# A nanobody against a helical face of a PhoU domain protein

An aspartate sat in the middle of the site, on a helix, right after a glycine and one turn from an isoleucine. That put a negative charge beside a flat, greasy patch. The target was a PhoU domain-containing protein from an unclassified Methylobacterium, possibly just one domain of it, and the binder was a nanobody.

Target sequence: MRDLSPEDAQAVDRLAFHLLREAYCDLAGVMMRANAEAARTVLGTIEQRLTDTLGRFHSETAEGAASTAIVIAVGDRIGDVMDEAQNRTGAGASALRRAADPRS

Starting nanobody: EVQLVESGGGLVQPGGSLRLSCVGSGRISSIASTGWYRQAPGQEPEFLARIFRNGGTLYADSVKGRFTISRDLAKSTVYLQMDYLKPEDTAVYYCNATFKGTDEEAWGQGTQVTVSS

In silico complex, binder last:
């Protein structure tokens, strides 16, 4: 089997990110329903660690406009996921996704 | 479709402080992050700080510890608190926003900061 084309490789990454985004948000929703205060603390800790990691990457590659642009683009995508996770109740969105799920 | 307007610039003595504001209007719900840049005459624009949708922040090494980015979501406003200002901080300061799902950016018109001894 030959390697994926650049276009197909990008599609793989986009789909993988989408699936992980949905999984993260669903987990956050379960945690929020169980104990909202504890969930916000755990999610906040994860967000802080990821933000710190992004800042360290930027500092290690600090020269050049291109590396700053990459860090911002990554931060934009991750920040959107984390914001969605903090605001998700989970119930309505999960029902819509489950309705598309085949029964066995 | 998103408009950004900076304010708060002015003349300040070395060691002083200023707080810049960037007020957004229009389709601001599509903004992915908002940040600050500056440009002195004859120089390339310099990245300073950025705040992402989740509230996470990113700073250029040159301004860490002196500059702080923050936001007030109710007012659709992003701030840059600048402390311990030096003559080298003299520049036009620009607000910039990026958008979800696109490579588009929005820029404000800029606000002048002059640090004069």
């Amino acid at each position: 089997m030959r390697d994926l084309s650049p276009e197909d490789a990008q599609a793989v990454d986009r789909l993988a990110f989408h699936l992980l985004r949905e999984a993260y948000c669903d987990l956050a929703g379960v945690m929020m329903r169980a104990n909202a205060e504890a969930a916000r603390t755990v999610l906040g800790t994860i967000e802080q660690r990821l933000t710190d990691t992004l800042g360290r990457f930027h500092s290690e590659t600090a020269e050049g406009a291109a590396s700053t642009a990459i860090v911002i683009a990554v931060g934009d995508r991750i920040g959107d996921v984390m914001d969605e996770a903090q605001n998700r109740t989970g119930a309505g969105a999960s029902a819509l996704r489950r309705a598309a799920d085949p029964r066995s | 479709e998103v408009q950004l307007v900076e304010s708060g610039g002015g003349l300040v003595q070395p060691g002083g402080s200023l707080r810049l504001s960037c007020v957004g209007s229009g389709r601001i719900s599509s903004i992915a992050s908002t940040g600050w840049y500056r440009q002195a005459p004859g120089q390339e624009p310099e990245f300073l700080a950025r705040i992402f949708r989740n509230g996470g922040t990113l700073y250029a090494d040159s301004v860490k510890g002196r500059f702080t980015i923050s936001r007030d979501l109710a007012k659709s406003t992003v701030y840059l608190q600048m402390d311990y200002l030096k003559p080298e901080d003299t520049a036009v300061y620009y607000c910039n926003a990026t958008f979800k799902g696109t490579d588009e950016e929005a820029w404000g018109q800029g606000t002048q900061v002059t640090v004069s001894s």

Nothing here was measured in a lab: every structure was predicted, and every effect was judged by computation. Residues are numbered sequentially along each chain, without an antibody numbering scheme.

That aspartate was the target's Asp76. At the start, it hydrogen-bonded to the binder's Ser33 and Thr98, while the binder's CDR2 loop lay across the neighbouring surface. Each trial edited the nanobody and was compared with the best design so far.

## The edge of CDR1

The first trial was I28T, at a CDR1 isoleucine with no steady hold on the target. Predicted binding was unchanged, and the starting design stayed. The threonine made no lasting contact either, which probably explains why the swap mattered so little.

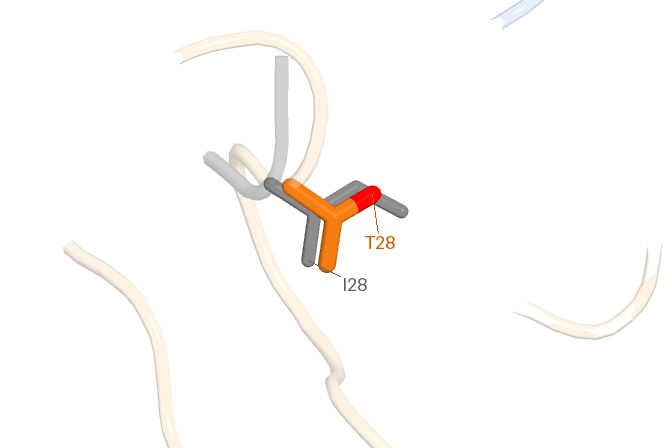
I28T, with no target residue near enough to draw; close-ups show the old side chain in gray, the new one in orange and target residues in blue. The close-ups each come from a single predicted structure, whose polar contacts are dashed; the description keeps to bonds found in a majority of the models.

## CDR2 across the helices

Trial 2 was F52Y/R53N, both in CDR2. Phe52 had rested on the target's Ile72, Gly75 and Asp76, and Arg53 had formed salt bridges with its Asp80 and Asp83. Computed binding went down sharply. The tyrosine lost Ile72, and the asparagine only grazed Asp83. Losing the charge pairing was a plausible cause, though neither edit was tested alone.

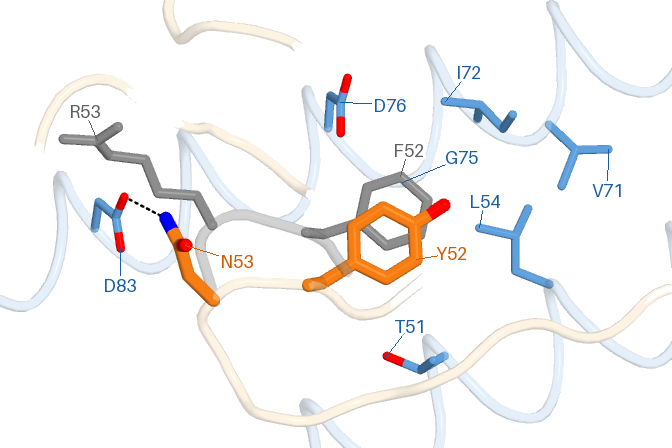
F52Y/R53N, with the target's Ile72, Gly75, Asp76 and Asp83.

Trial 3, F52M/T98I, replaced that same ring along with the CDR3 threonine that hydrogen-bonded to the target's Asp76. The variant scored far below the best design so far, and the model could not place it reliably. Methionine lacks a flat aromatic face and isoleucine lacks a hydroxyl, so either edit might have been responsible.

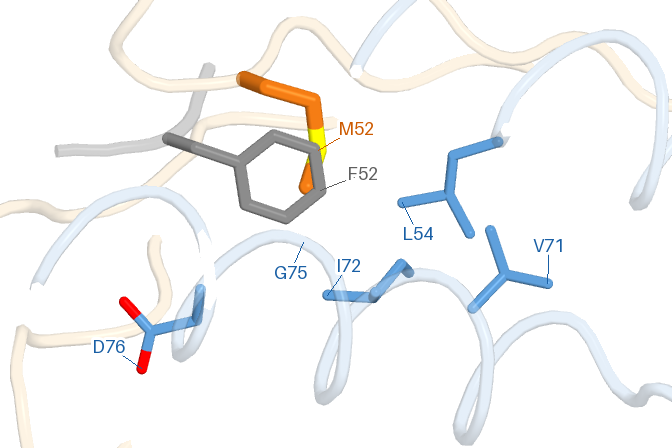
F52M, with the target's Val71, Ile72, Gly75 and Asp76.

Next came T57S/L58E, further along CDR2. Thr57 had just brushed the target's Thr51, while Leu58 lay against its His58 and Val71. The predicted effect was strongly negative, with no dependable binding arrangement. A carboxylate probably suited that partly greasy spot poorly, although the serine could have contributed.

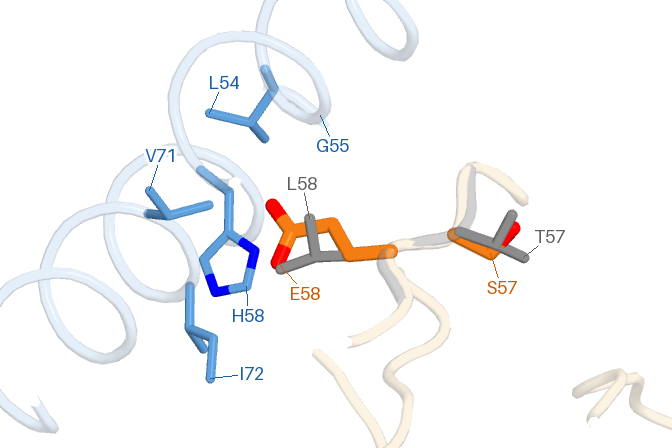
T57S/L58E overlaid on the earlier pose, near the target's Gly55, His58 and Val71.

Trial 5 was F52W/E104D, combining the ring over the target's Ile72, Gly75 and Asp76 with a CDR3 glutamate that had no regular partner. Predicted binding was about the same, so neither edit was kept. The tryptophan preserved the ring's contacts and added hydrogen bonds to the target's Asp76 and Gly75 backbone, while the binder's Asp104 stayed clear. The contacts did not explain why those bonds brought no gain.

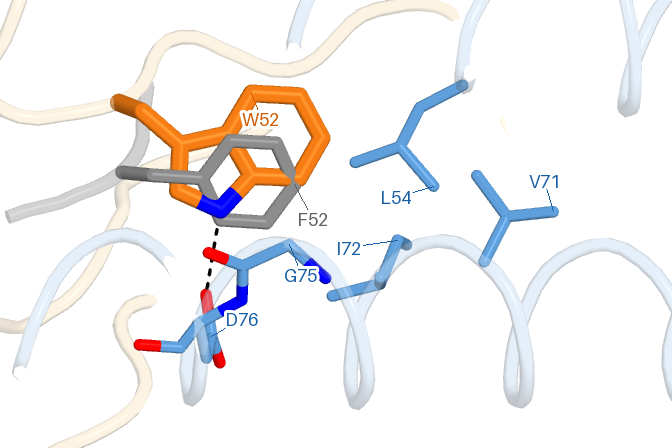
F52W, with the target's Val71, Ile72, Gly75 and Asp76.

## The flanks of the site

Trial 6 was N54R/G56R, in CDR2. Asn54 had sat against the target's Gly79 and Met82, and Gly56 had hardly reached its Thr51. Computed binding went up, and this became the best design so far.

Arg54 kept the old contacts and formed salt bridges with the target's Glu47 and Asp83. Arg56 also paired with Glu47, lay along Gln48 and Thr51, and hydrogen-bonded to Gln48 and the Gly44 backbone. The long, positive side chains seemed to extend the interface onto acidic surface that the short residues had left unused, though their separate shares were unknown.

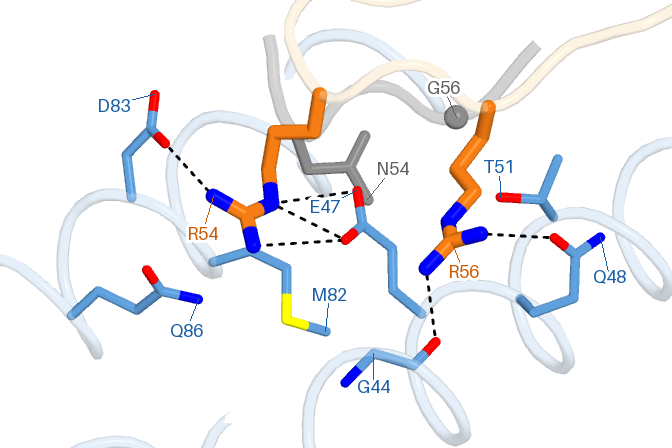
N54R/G56R, with the target's Gly44, Glu47, Gln48, Met82 and Asp83.

In trial 7, L58Y replaced the leucine that now leaned on the target's Val71. By the model, the variant was less likely to bind. The tyrosine kept Val71 and gained a hydrogen bond to the target's His58. But the binder's framework paid for it: Phe47 lost that histidine, and Asp61 lost its bond to the target's Ser59. The bulkier ring may have displaced its neighbours.

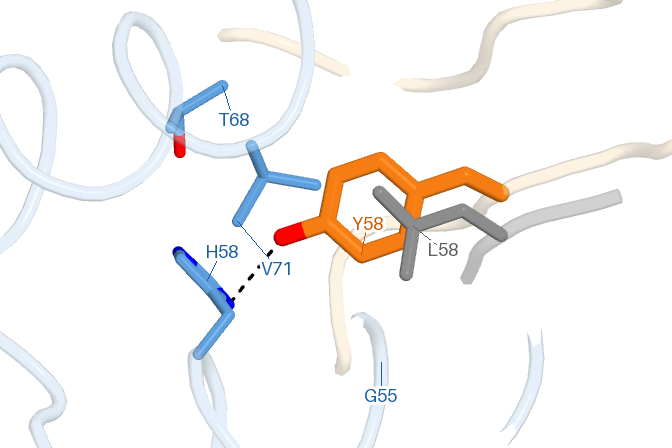
L58Y, with the target's Gly55, His58, Thr68 and Val71.

Trial 8 was S33D/F52L. Ser33, in CDR1, had hydrogen-bonded to the target's Asp76, and Phe52 had covered its Ile72 and Gly75. Predicted binding was greatly reduced, and no trustworthy complex emerged. Setting one aspartate against another could have been costly, as could losing the ring, and this pair could not separate the two.

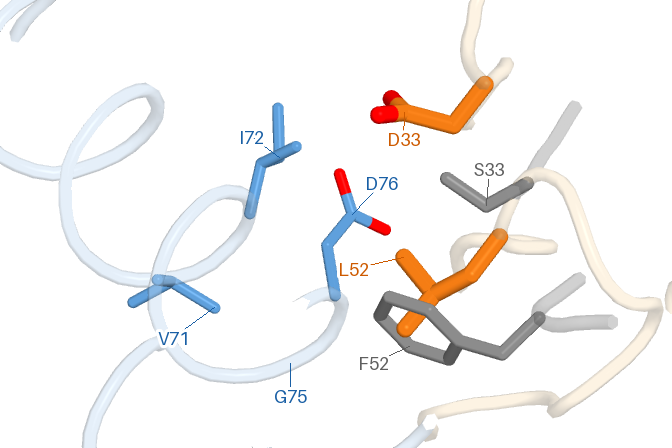
S33D/F52L, with the target's Val71, Ile72, Gly75 and Asp76.

Trial 9 made the single edit L58T, again at the leucine touching the target's Val71. It scored far below the best design so far, and its placement was uncertain. Threonine is shorter and more polar, so it probably could not supply the same nonpolar surface.

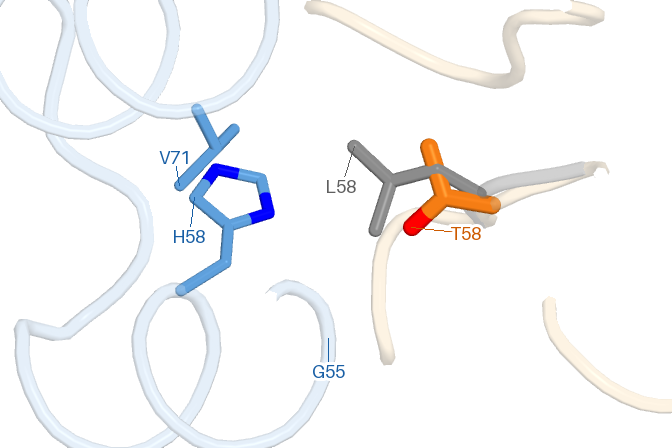
L58T overlaid on the earlier pose, near the target's Gly55, His58 and Val71.

## The centre and its surroundings

Trial 10 was F52W/K100R. Phe52 had lain over the target's Ile72 and Gly75, and Lys100, in CDR3, had skimmed its Asp80. The predicted effect was positive, and both edits were carried forward.

The tryptophan sat on the target's Gly75 and hydrogen-bonded to that residue's backbone and to Asp76, while Arg100 still only skimmed Asp80. The binder's Arg54 gained the target's Gln86 but lost its Asp83 salt bridge, and the binder's Leu58 left Val71. The new hydrogen bonds offered a plausible explanation, but F52W had brought no gain in trial 5, so the accompanying arginines may have mattered.

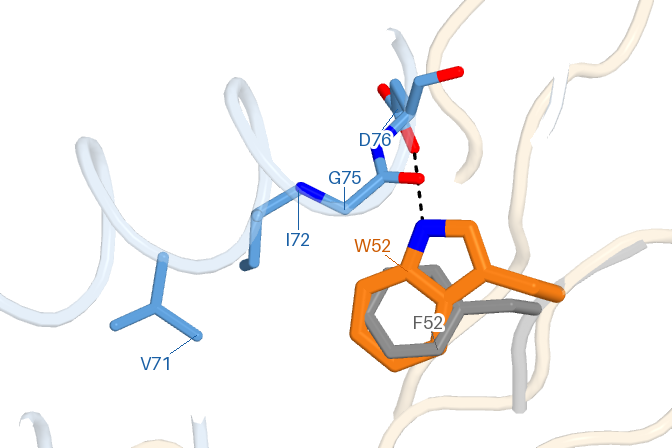
F52W, with the target's Val71, Ile72, Gly75 and Asp76.

Trial 11 was R56T/R100N. Arg56 had engaged the target's Gly44, Glu47, Gln48 and Thr51, whereas Arg100 had only a faint contact with its Asp80. Computed binding went down. Thr56 still touched Glu47 and Thr51 but made neither the salt bridge nor the hydrogen bonds, and Asn100 settled against Asp80. Those lost bonds were the likelier cause, though both edits removed positive charge facing an acidic surface.

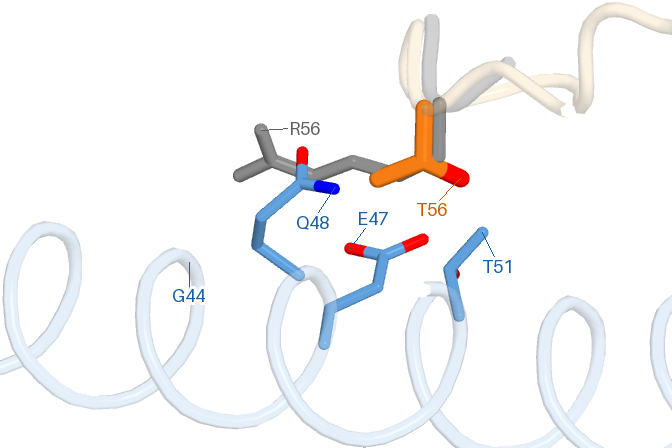
R56T, with the target's Gly44, Glu47, Gln48 and Thr51.

Trial 12, R50V, changed a CDR2 arginine that had pressed against the target's Ile72 without forming a salt bridge. Predicted binding was improved, giving a new best design so far. The valine itself scarcely met Ile72. The binder's Trp52, however, gained the target's Val71 and Ile72, and its backbone partner switched from Gly75 to Ile72, while the binder's Ser33 let go of Asp76. Removing a bulky charge from a greasy patch apparently let the tryptophan settle in.

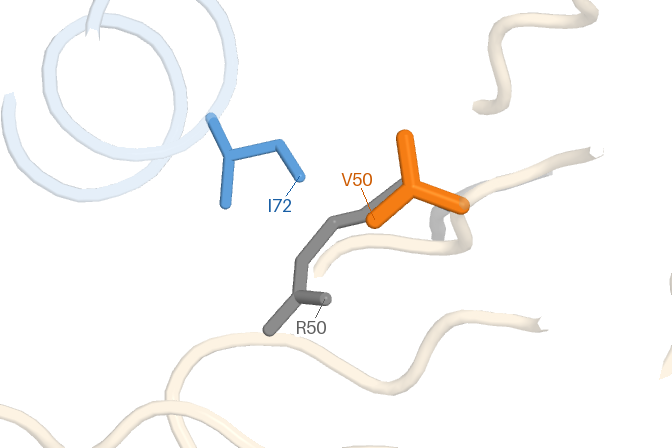
R50V, with the target's Ile72.

In trial 13, T98D replaced the threonine hydrogen-bonded to the target's Asp76. The variant scored level with the best design so far and was not kept. The new aspartate put a like charge near Asp76, but the binder's Ser33 regained its bond there, which may have offset the cost.

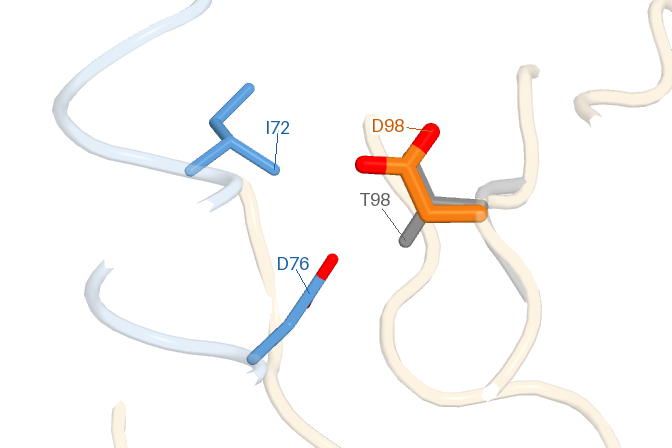
T98D, with the target's Ile72 and Asp76.

## The CDR2 hairpin

Trial 14 was W52L/L58N. Trp52 had spanned the target's Val71, Ile72, Gly75 and Asp76, and Leu58 now rested on its Gly55. The model found the variant much less likely to bind and gave it no convincing position. One edit removed the ring with its hydrogen-bond donor and the other made a nonpolar contact polar, so either could have done the damage.

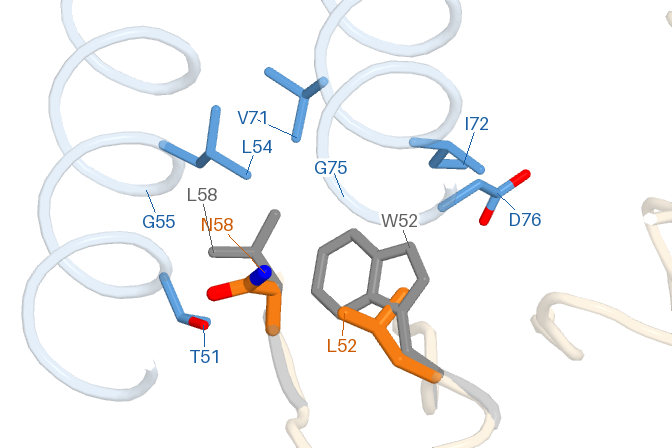
W52L/L58N overlaid on the earlier pose, near the target's Gly55, Val71, Ile72, Gly75 and Asp76.

Trial 15, R54N/R56G, restored the starting residues at both positions. The arginines had shared the target's Glu47, with Arg54 again bridging to its Asp83 and Arg56 bonding to its Gly44 and Gln48. Computed binding fell steeply. The asparagine and glycine made only glancing contacts, and the binder's Trp52 lost the target's Val71. This supported the idea that the arginine pair anchored the loop.

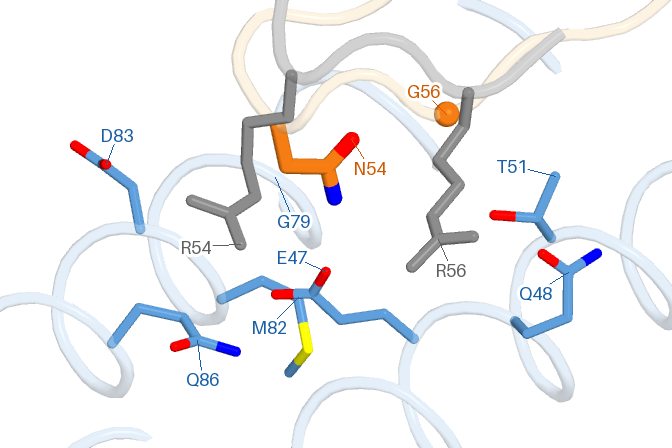
R54N/R56G, with the target's Glu47, Gln48, Thr51, Met82 and Asp83.

Trial 16 was R54K/L58R. Arg54 had bridged the target's Glu47 and Asp83 and hydrogen-bonded to its Gln86, while Leu58 covered its Gly55. Predicted binding was heavily reduced, with no reliable docking. Lysine keeps the charge but lacks arginine's forked tip for holding several partners. The new charge at binder position 58 could equally have been the cause.

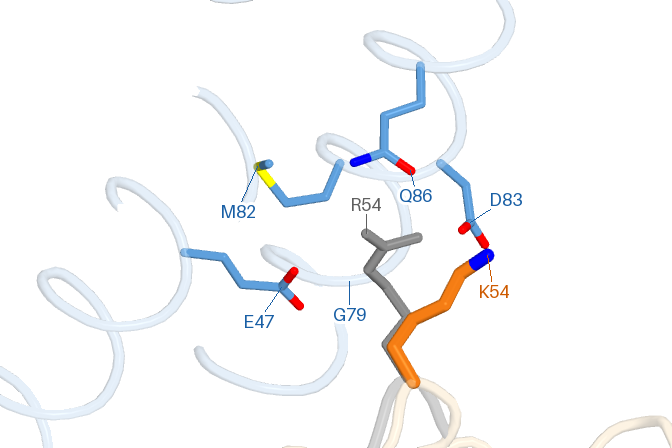
R54K overlaid on the earlier pose, near the target's Glu47, Met82, Asp83 and Gln86.

Trial 17 made the lone edit W52N, at the ring covering the target's Val71, Ile72, Gly75 and Asp76. The predicted effect was large and negative, and the model no longer settled on a complex. Asparagine can donate hydrogen bonds too, so the tryptophan's broad nonpolar face was probably what was missed.

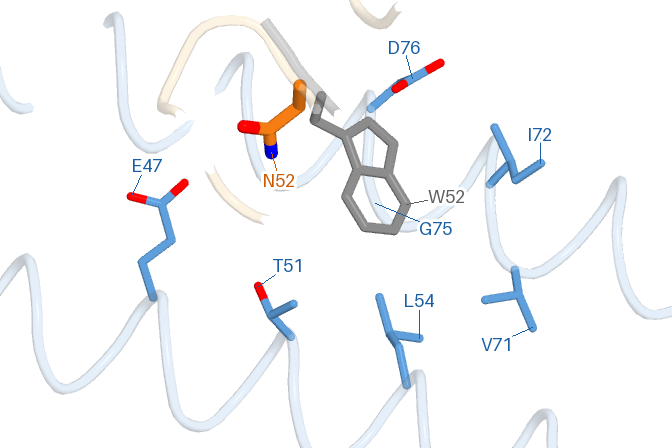
W52N, with the target's Val71, Ile72, Gly75 and Asp76.

Trial 18 was L58K, at the leucine lying on the target's Gly55. It scored far below the best design so far, again without a credible placement. Together with the threonine and tyrosine results, this suggested that the spot suited a medium-sized, uncharged, greasy side chain.

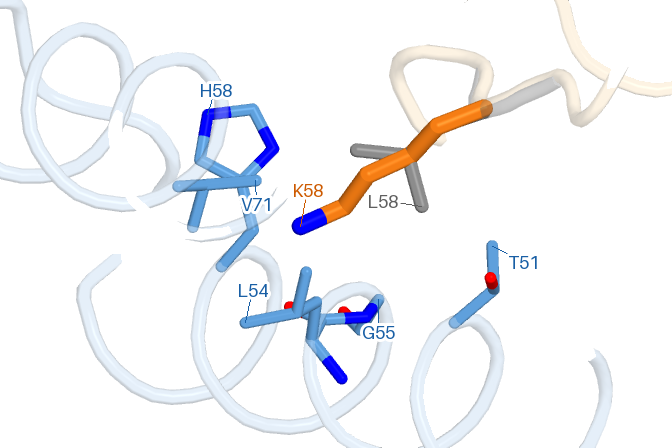
L58K overlaid on the earlier pose, near the target's Gly55, His58 and Val71.

## The whole interface

The overall best was the design from trial 12, carrying R50V/F52W/N54R/G56R/K100R. Its predicted binding was far above that of the start, and its interface was modelled with confidence.

Final nanobody: EVQLVESGGGLVQPGGSLRLSCVGSGRISSIASTGWYRQAPGQEPEFLAVIWRRGRTLYADSVKGRFTISRDLAKSTVYLQMDYLKPEDTAVYYCNATFRGTDEEAWGQGTQVTVSS

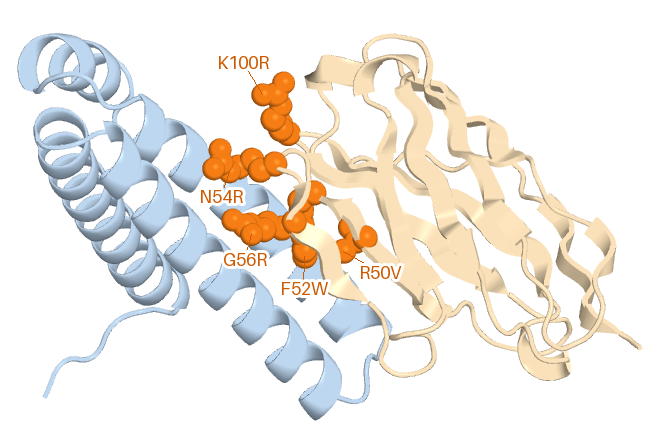
The final complex, with the target in pale blue, the binder in pale orange and side chains that differ from the start as orange spheres.

The predictions favored a binder built around CDR2, with a nonpolar centre and positive charge beside it. At the centre, they favored tryptophan at binder position 52, covering the target's Val71, Ile72 and Gly75 and bonding to Asp76, with a small valine at binder position 50 apparently giving it room. Toward the target's Glu47, Asp80 and Asp83, they favored arginines at binder positions 53, 54 and 56, although these were only ever edited in combinations. Leucine at binder position 58 outscored every variant that replaced it.

The binder's Phe47 and Asp61 added framework contacts but were never edited, and its positions 28, 98 and 104 tolerated the substitutions in trials 1, 5 and 13. What the predictions argued against was losing the ring at binder position 52, stripping the arginines that faced acidic residues, or putting anything polar, charged or bulky at binder position 58.